# Mutating a minibinder against RNA 2',3'-cyclic phosphodiesterase

The target is RNA 2',3'-cyclic phosphodiesterase from a Gammaproteobacteria bacterium.

Target sequence: MAGTVTEFLLEPVLTDDSQTDAIKKRRLFFALWPSEKQRQIIDSAIEPCKASLAGKWISRDNLHVTLVFIGGFPEKDIPALQAAAANIRSPAIRLRFERIDFWARPKIMCLQADFFPSQLIELVRSLEKAATRFGFQPEKRSYQPHMTIARRARFFESIRLAQPVELQWSDFHLIESVSTPAGVQYKPLKQ

Starting binder: EIELLRIRARNGVMWVLRFGGRVYFFDANGRVLDVLDSDVSEEIIYEYLEDLAEMIREAEEER

Modelled complex:
């Protein structure tokens, strides 16, 4: 076990900047993307709880519900990925968030929808399938729609929101995760 | 079940190891920066790496 860890730390190989293949990669994911009005609703619902909670709050501009996390993706293939995703129809998806949960394993605070339509799962599967044509491998975890609102959180017992948050989307977006000196920024790519 | 990822961050290279149901985060010199006690999604790993990079930068600015 220890020898294996040392061996990996010495000579790891990951997905970018091969000198024989100078492929530029961008970090991507598909998401349900809140409008500015929806972000205001989320902020208003969470604000009363913040004084009693400890964690690093997610910037309001970064709030989202992930559908498919792709990770590093060749920039040259982005137009083809967008074309494949454009053939996927997004049903109307309604999520209702009634509480803030602590997820102990990743140490995050999230809004979690206890009920979600099967059409959401079908959308996720369709997006995963579209991405597999480009080498994407779906994770084995069951999909659970949630909105992360803080990371590096400390334990708390679930808190019922005084004002439940109900959001609806009829589209999805391909989002880029951009590292900046001020932190990570999520930006929808134009279709 | 052993997976090692090398992540190029703005402030240097960091490493992620999935091992024994845990996730380990290392700096470029192999020093352990943090450990999650359970296996987590790749999305969370990348976001955690961004948080660690920001924490290091903030600590350097306060020095």
């Amino acid at each position: 076990m220890a020898g294996t860890v040392t061996e990996f730390l010495l000579e790891p190989v990951l997905t970018d900047d091969s000198q024989t293949d100078a492929i530029k990669k961008r970090r991507l994911f598909f998401a349900l993307w809140p409008s500015e009005k929806q972000r205001q609703i989320i902020d208003s619902a969470i604000e009363p709880c913040k004084a009693s909670l400890a964690g690093k709050w997610i910037s309001r501009d970064n709030l989202h519900v992930t559908l498919v996390f792709i990770g590093g993706f060749p920039e040259k293939d982005i137009p083809a990925l967008q074309a494949a995703a454009a053939n996927i129809r997004s049903p109307a998806i309604r999520l209702r968030f009634e509480r803030i949960d602590f997820w102990a394993r990743p140490k995050i605070m999230c809004l979690q929808a206890d009920f979600f339509p099967s059409q959401l799962i079908e959308l996720v599967r369709s997006l995963e399938k579209a991405a597999t044509r480009f080498g994407f491998q779906p994770e084995k975890r069951s999909y659970q729609p949630h909105m992360t609102i803080a990371r590096r959180a400390r334990f708390f017992e679930s808190i019922r929101l005084a004002q439940p948050v109900e959001l609806q989307w009829s589209d999805f977006h391909l989002i880029e995760s951009v590292s900046t000196p001020a932190g990570v920024q999520y930006k929808p790519l134009k279709q | 079940e052993i997976e090692l990822l090398r992540i190029r961050a703005r402030n240097g290279v960091m490493w992620v190891l999935r091992f024994g149901g845990r996730v380990y985060f290392f700096d470029a010199n192999g020093r352990v920066l943090d450990v999650l006690d359970s296996d987590v999604s790749e999305e969370i790993i990348y976001e955690y790496l961004e948080d660690l990079a920001e924490m290091i930068r903030e600590a350097e600015e306060e020095r």

All structures and binding outcomes here are computed predictions, not measurements.

## Round 1: R10Y

What does R10Y do to predicted binding? It strengthens it. The starting binder has no reliable placement on the target, whereas the mutant settles into one, with Tyr10, in a loop, grazing the target's Arg27. Removing a positive charge near that arginine may help, though so faint a contact explains little. The mutant becomes the current lead.

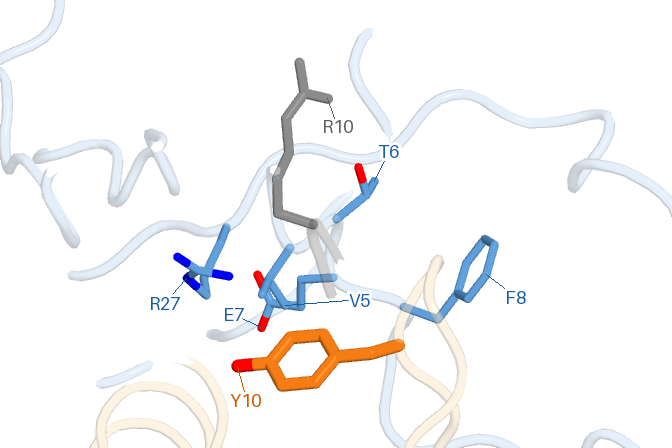
R10Y near target Arg27 and Phe8, with the old binder laid onto the new pose, the old side chain in gray, the new in orange and target residues in blue. Dashes in these pictures mark polar contacts in a single prediction; the text counts only contacts that most of the models share.

## Round 2: E50T and E54G

Do E50T and E54G improve predicted binding to the target? No, they make it worse. In the binder's helix, Glu50 forms a salt bridge with target Arg27, hydrogen-bonds to Ser179 and rests against Val184, while Glu54 pairs with target Lys56 and Arg152. The mutant cannot be placed reliably. Losing acids that face a basic surface is a likely cause, though neither mutation can be singled out. The current lead stays.

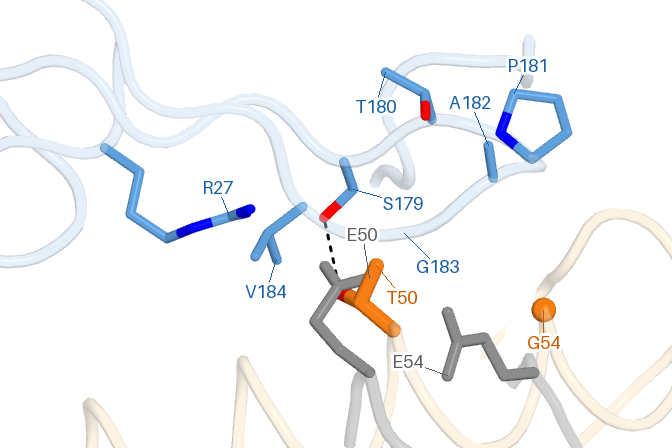
E50T and E54G, with target Arg27, Ser179 and Val184.

## Round 3: E47M and D51S

Is binding expected to be better after E47M and D51S, or not? Better, yes. In the helix, Glu47 only brushes the target's Thr148, Arg151 and Tyr186, but Met47 nestles against Ile108, Thr148 and Arg151. Ser51 replaces the aspartate's salt bridge to target Arg151 with a hydrogen bond and stays against Arg152. The pose shifts, bringing binder Tyr10 onto target Ser179.

Methionine's flexible, nonpolar chain plausibly suits this patch, but the credit belongs to the pair. Both mutations enter the current lead.

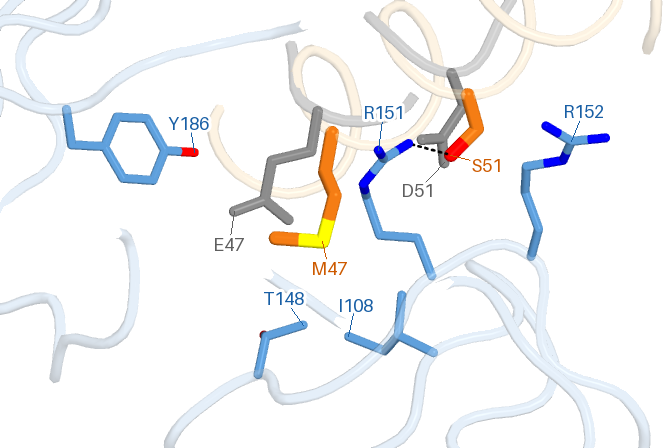
E47M and D51S, with target Ile108, Thr148, Arg151 and Arg152.

## Round 4: Y46F

True or false: Y46F strengthens predicted binding to the target. False; it gets weaker. Either ring at this helix position lies against the target's Arg27 and Phe69. Elsewhere, binder Ser38 loses its hydrogen bond to target Arg105, and binder Met47 leaves target Thr148. The tyrosine hydroxyl may help seat the helix, although it has no evident bonding partner. Tyr46 stays.

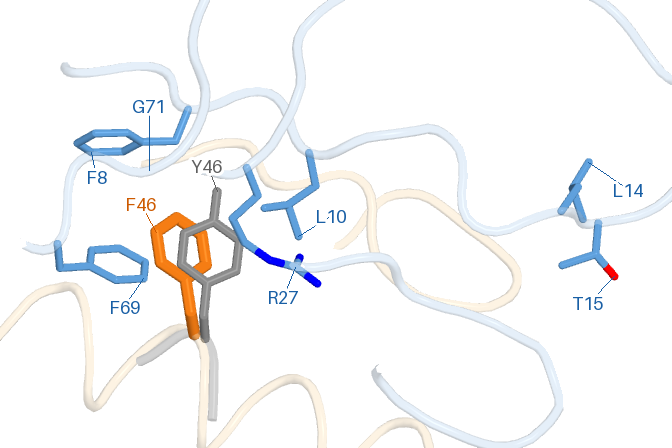
Y46F, with target Arg27, Phe69 and Gly71.

## Round 5: V40T

What does V40T do to modelled binding? It weakens it. Val40, in a binder loop, only skims target Arg141, while Thr40 makes a backbone hydrogen bond to it. The binder shifts, and its Val35 and Leu36 reach target Arg105, but the Tyr10–Ser179, Ser38–Arg105 and Glu50–Arg27 links (binder residue first) disappear. Those losses seem to outweigh the gains, and Val40 is kept.

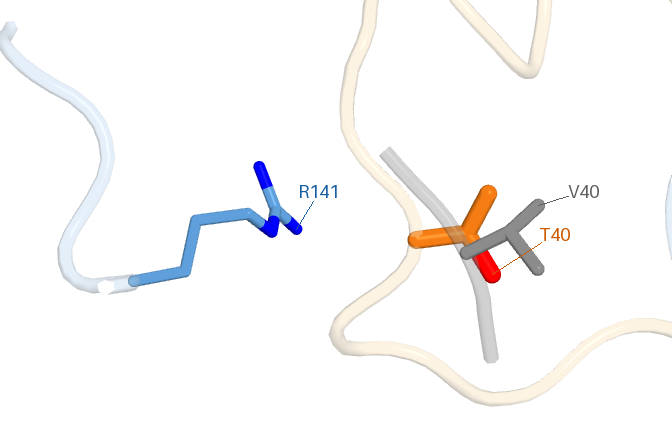
V40T beside target Arg141.

## Round 6: V40A

Does V40A improve predicted binding? No, it makes it much worse. Alanine also gains the backbone hydrogen bond to target Arg141, and the pose again moves. Binder Glu50 finds target Ser177, while binder Tyr10 leaves target Ser179. Since threonine keeps valine's shape and costs less than alanine, a branched, nonpolar side chain may best support this loop. The current lead is unchanged.

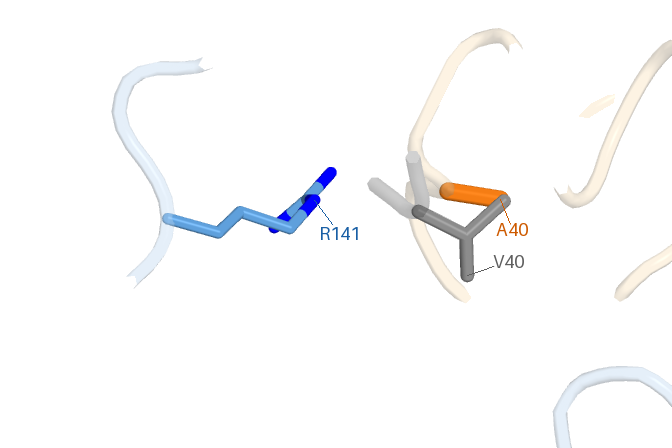
V40A beside target Arg141.

## Round 7: M55R

Is predicted binding better after M55R, or not? Not better; it is about the same. Both side chains lie along target Arg152 from the binder's helix. As the pose shifts, binder Asp37 and Glu50 gain hydrogen bonds to target Arg105 and Val184, respectively, while the same links lost with V40T break. The exchanges may roughly cancel. Met55 remains.

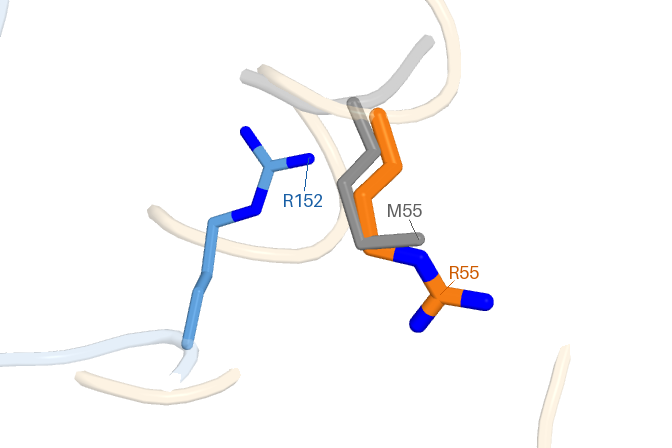
M55R beside target Arg152.

## Round 8: V40A and E54R

True or false: V40A with E54R strengthens modelled binding. False; it gets far weaker, and no dependable pose emerges. In the current lead, Glu54 forms salt bridges with the target's Arg151 and Arg152, so an arginine there would be expected to repel them. However, V40A is already very damaging alone, which leaves the share of E54R uncertain. Neither is kept.

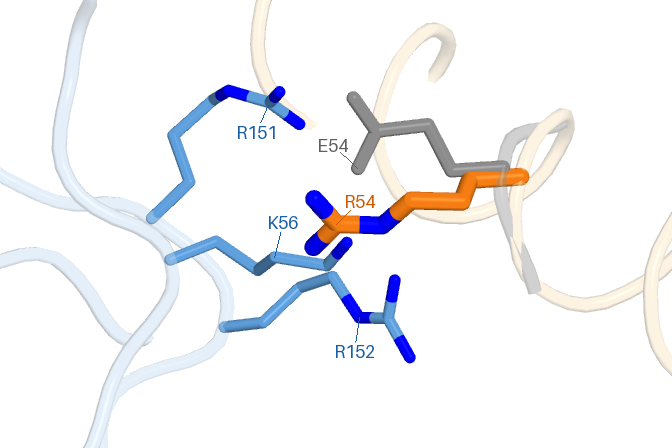
E54R near target Lys56, Arg151 and Arg152, with the variant laid onto the earlier design's pose.

## Round 9: F19E and F26L

What do F19E and F26L do to predicted binding? They weaken it. These positions lie in the binder's second and third strands and have no lasting target contact before or after. The pose shifts, even separating binder Glu42 from the like-charged target Glu139, so the contacts do not explain the decline. The phenylalanines may support the binder's own fold, and both stay.

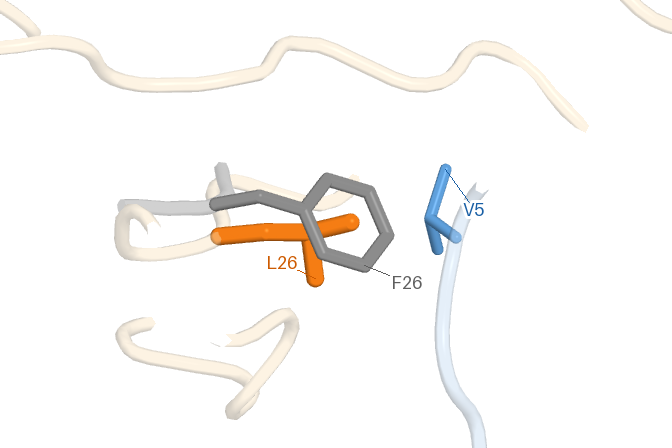
F26L, with target Val5.

## Round 10: I7V and S51N

Do I7V and S51N improve modelled binding? No, they make it worse. Position 7, in the first strand, has no persistent target contact with either residue. Asn51 keeps serine's hydrogen bond to target Arg151 and its contact with Arg152, and also presses against Arg151. The binder moves, its Met47 leaving target Arg151 and its Tyr10 leaving Ser179. Asparagine may crowd the site, though I7V could contribute. The pair is dropped.

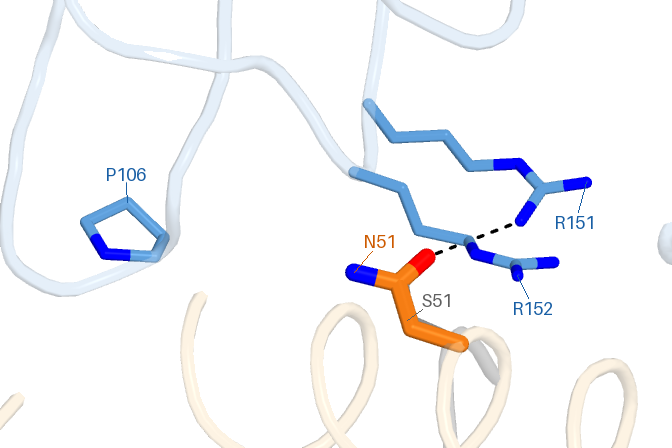
S51N, with target Pro106, Arg151 and Arg152.

## Round 11: S51Q

Is binding predicted to be better after S51Q, or not? It is not; it's worse. Gln51 gives up serine's hydrogen bond to target Arg151, bonds instead to the backbone of Pro106 and Arg152, and leans on both arginines. As with asparagine, the pose shifts and binder Met47 loses target Arg151. This suggests that a larger residue at 51 displaces its helical neighbor. Ser51 stays.

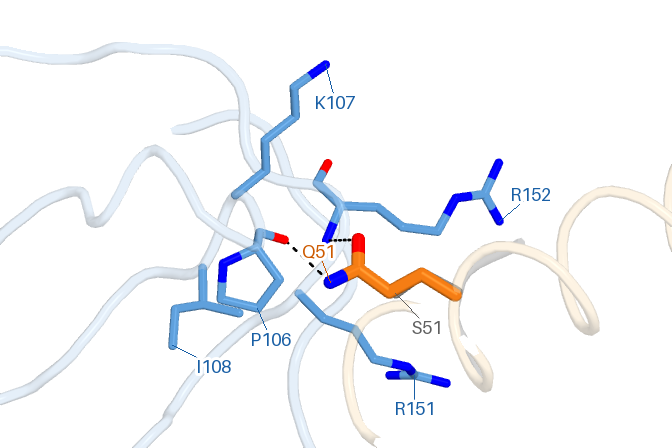
S51Q, with target Pro106, Arg151 and Arg152.

## Round 12: E43M

True or false: E43M strengthens computed binding. False; it gets much weaker. From the helix, Glu43 hydrogen-bonds to target Thr66 and fits against Thr66 and Phe69; methionine retains only Phe69. Binder Gln-sized Glu42 also loses its backbone hydrogen bond to target Glu139, and binder Met47 leaves target Thr148. New contacts by binder Val40 and Glu50 do not compensate. The site probably needs a polar partner for Thr66, so Glu43 is retained.

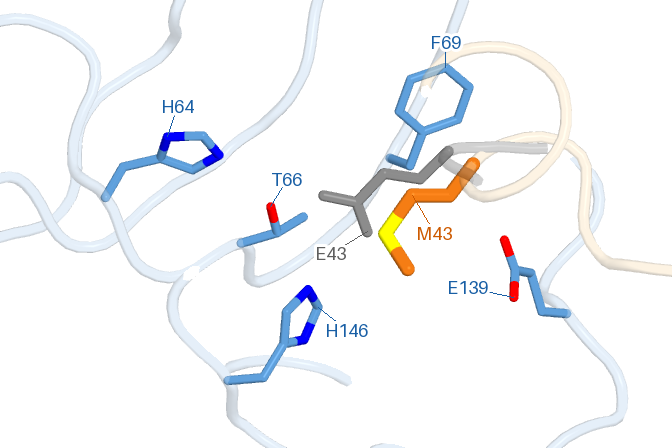
E43M, with target His64, Thr66, Phe69 and His146.

## Round 13: A9S and E42Q

What do A9S and E42Q do to predicted binding? They strengthen it greatly. Ala9, in a loop, has no steady partner, but Ser9 hydrogen-bonds to target Ser179. In the helix, Gln42 keeps the contact with target Phe69 and the backbone hydrogen bond to Glu139, and now rests against Glu139 without a like charge. The pose shifts, adding backbone hydrogen bonds from binder Arg8 to target Arg27 and from binder Tyr10 to target Ser179.

A better anchored loop and reduced repulsion may both matter, but their effects cannot be separated. Both mutations join the current lead.

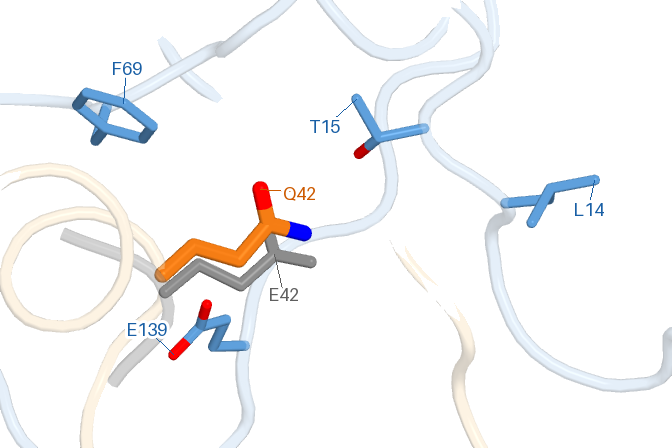
E42Q, with target Phe69 and Glu139.

## Round 14: V32L and M55I

Do V32L and M55I improve predicted binding? No, they are roughly neutral. Loop position 32 has no lasting target contact either way, and Ile55 rests on target Arg152 as methionine does. Binder Asp39 gains a backbone hydrogen bond to target Arg141, to little apparent effect. Together with M55R, this suggests that position 55 is tolerant. The current lead holds.

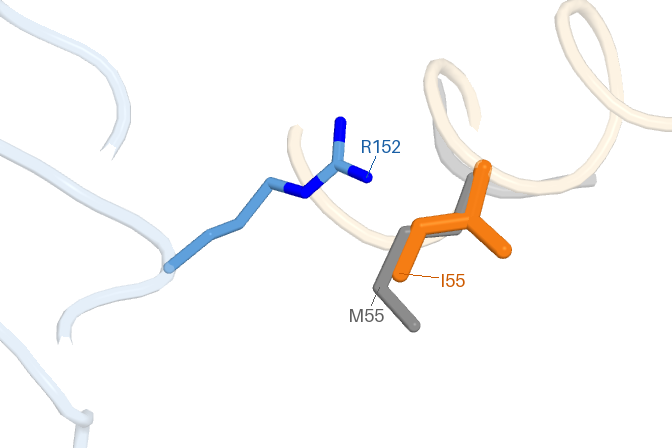
M55I beside target Arg152.

## Round 15: E3L and E58H

Is modelled binding better after E3L and E58H, or not? It is far worse. In the first strand, Glu3 touches target Val13, whereas Leu3 meets Thr6 and Phe8. In the helix, Glu58 forms salt bridges with target Lys56 and Arg152, while His58 has no stable contact. The binder shifts, and its Arg8, Ser9 and Tyr10 lose their hydrogen bonds to target Arg27 and Ser179. Either the relocated strand contact or the lost charge could be responsible. Neither mutation is kept.

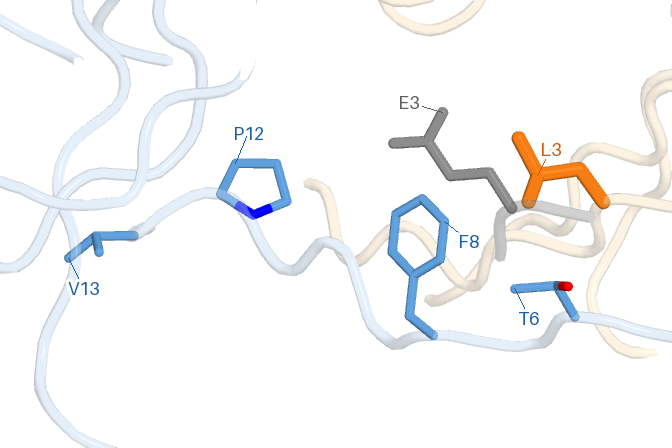
E3L, with target Thr6, Phe8, Pro12 and Val13.

## Round 16: Y46K

True or false: Y46K strengthens predicted binding to the target. False; it gets far weaker, and the binder no longer has a well-defined placement. Tyr46 lays its ring against the target's Arg27 and Phe69. Lysine removes that flat surface and would bring a positive charge near Arg27, which may explain why it fares worse than phenylalanine. Tyr46 stays.

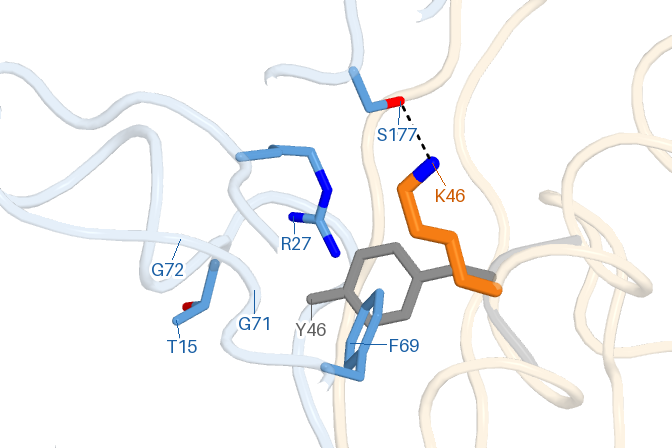
Y46K, with target Arg27, Phe69 and Gly71.

## The final design

The best design overall comes from round 13 and carries A9S, R10Y, E42Q, E47M and D51S. It is predicted to bind far better than the start, with a confidently modelled interface.

Final binder: EIELLRIRSYNGVMWVLRFGGRVYFFDANGRVLDVLDSDVSQEIIYMYLESLAEMIREAEEER

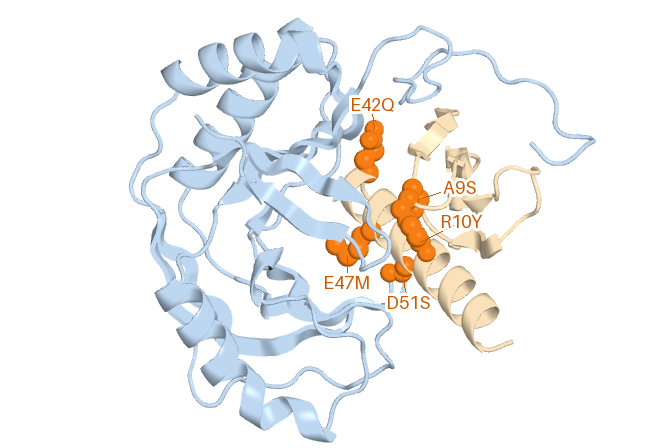
The final complex, with the target in pale blue, the binder in pale orange and side chains that differ from the start as orange spheres.

## What this target wants from a binder

The predictions favor a helix that meets the target's basic surface with acids. Binder Glu50 pairs with target Arg27, Glu54 with Arg151 and Arg152, and Glu58 with Lys56 and Arg152, although these acids were only ever changed alongside other residues. Opposite the target's acidic Glu139, the best design uses neutral Gln42.

The clearest single-position preferences on the binder are Glu43 for target Thr66, Tyr46 against target Arg27 and Phe69, and Val40 in the loop before the helix. The predictions also favor nonpolar Met47 against target Thr148 and Arg151, with small, polar Ser51 beside it. Position 55 appears permissive.

At the binder's other end, the first strand runs along target Val13 to Thr15, and the favored loop presents Ser9 and Tyr10 to target Ser179.

The predictions disfavor stripping or reversing the helix acids that face basic residues, enlarging Ser51, and replacing Val40, Glu43 or Tyr46. They also caution against changing Phe19 and Phe26 together, despite their lack of steady target contact. A new hydrogen bond is a poor guide by itself, since several mutants gain one while their established contacts slip away.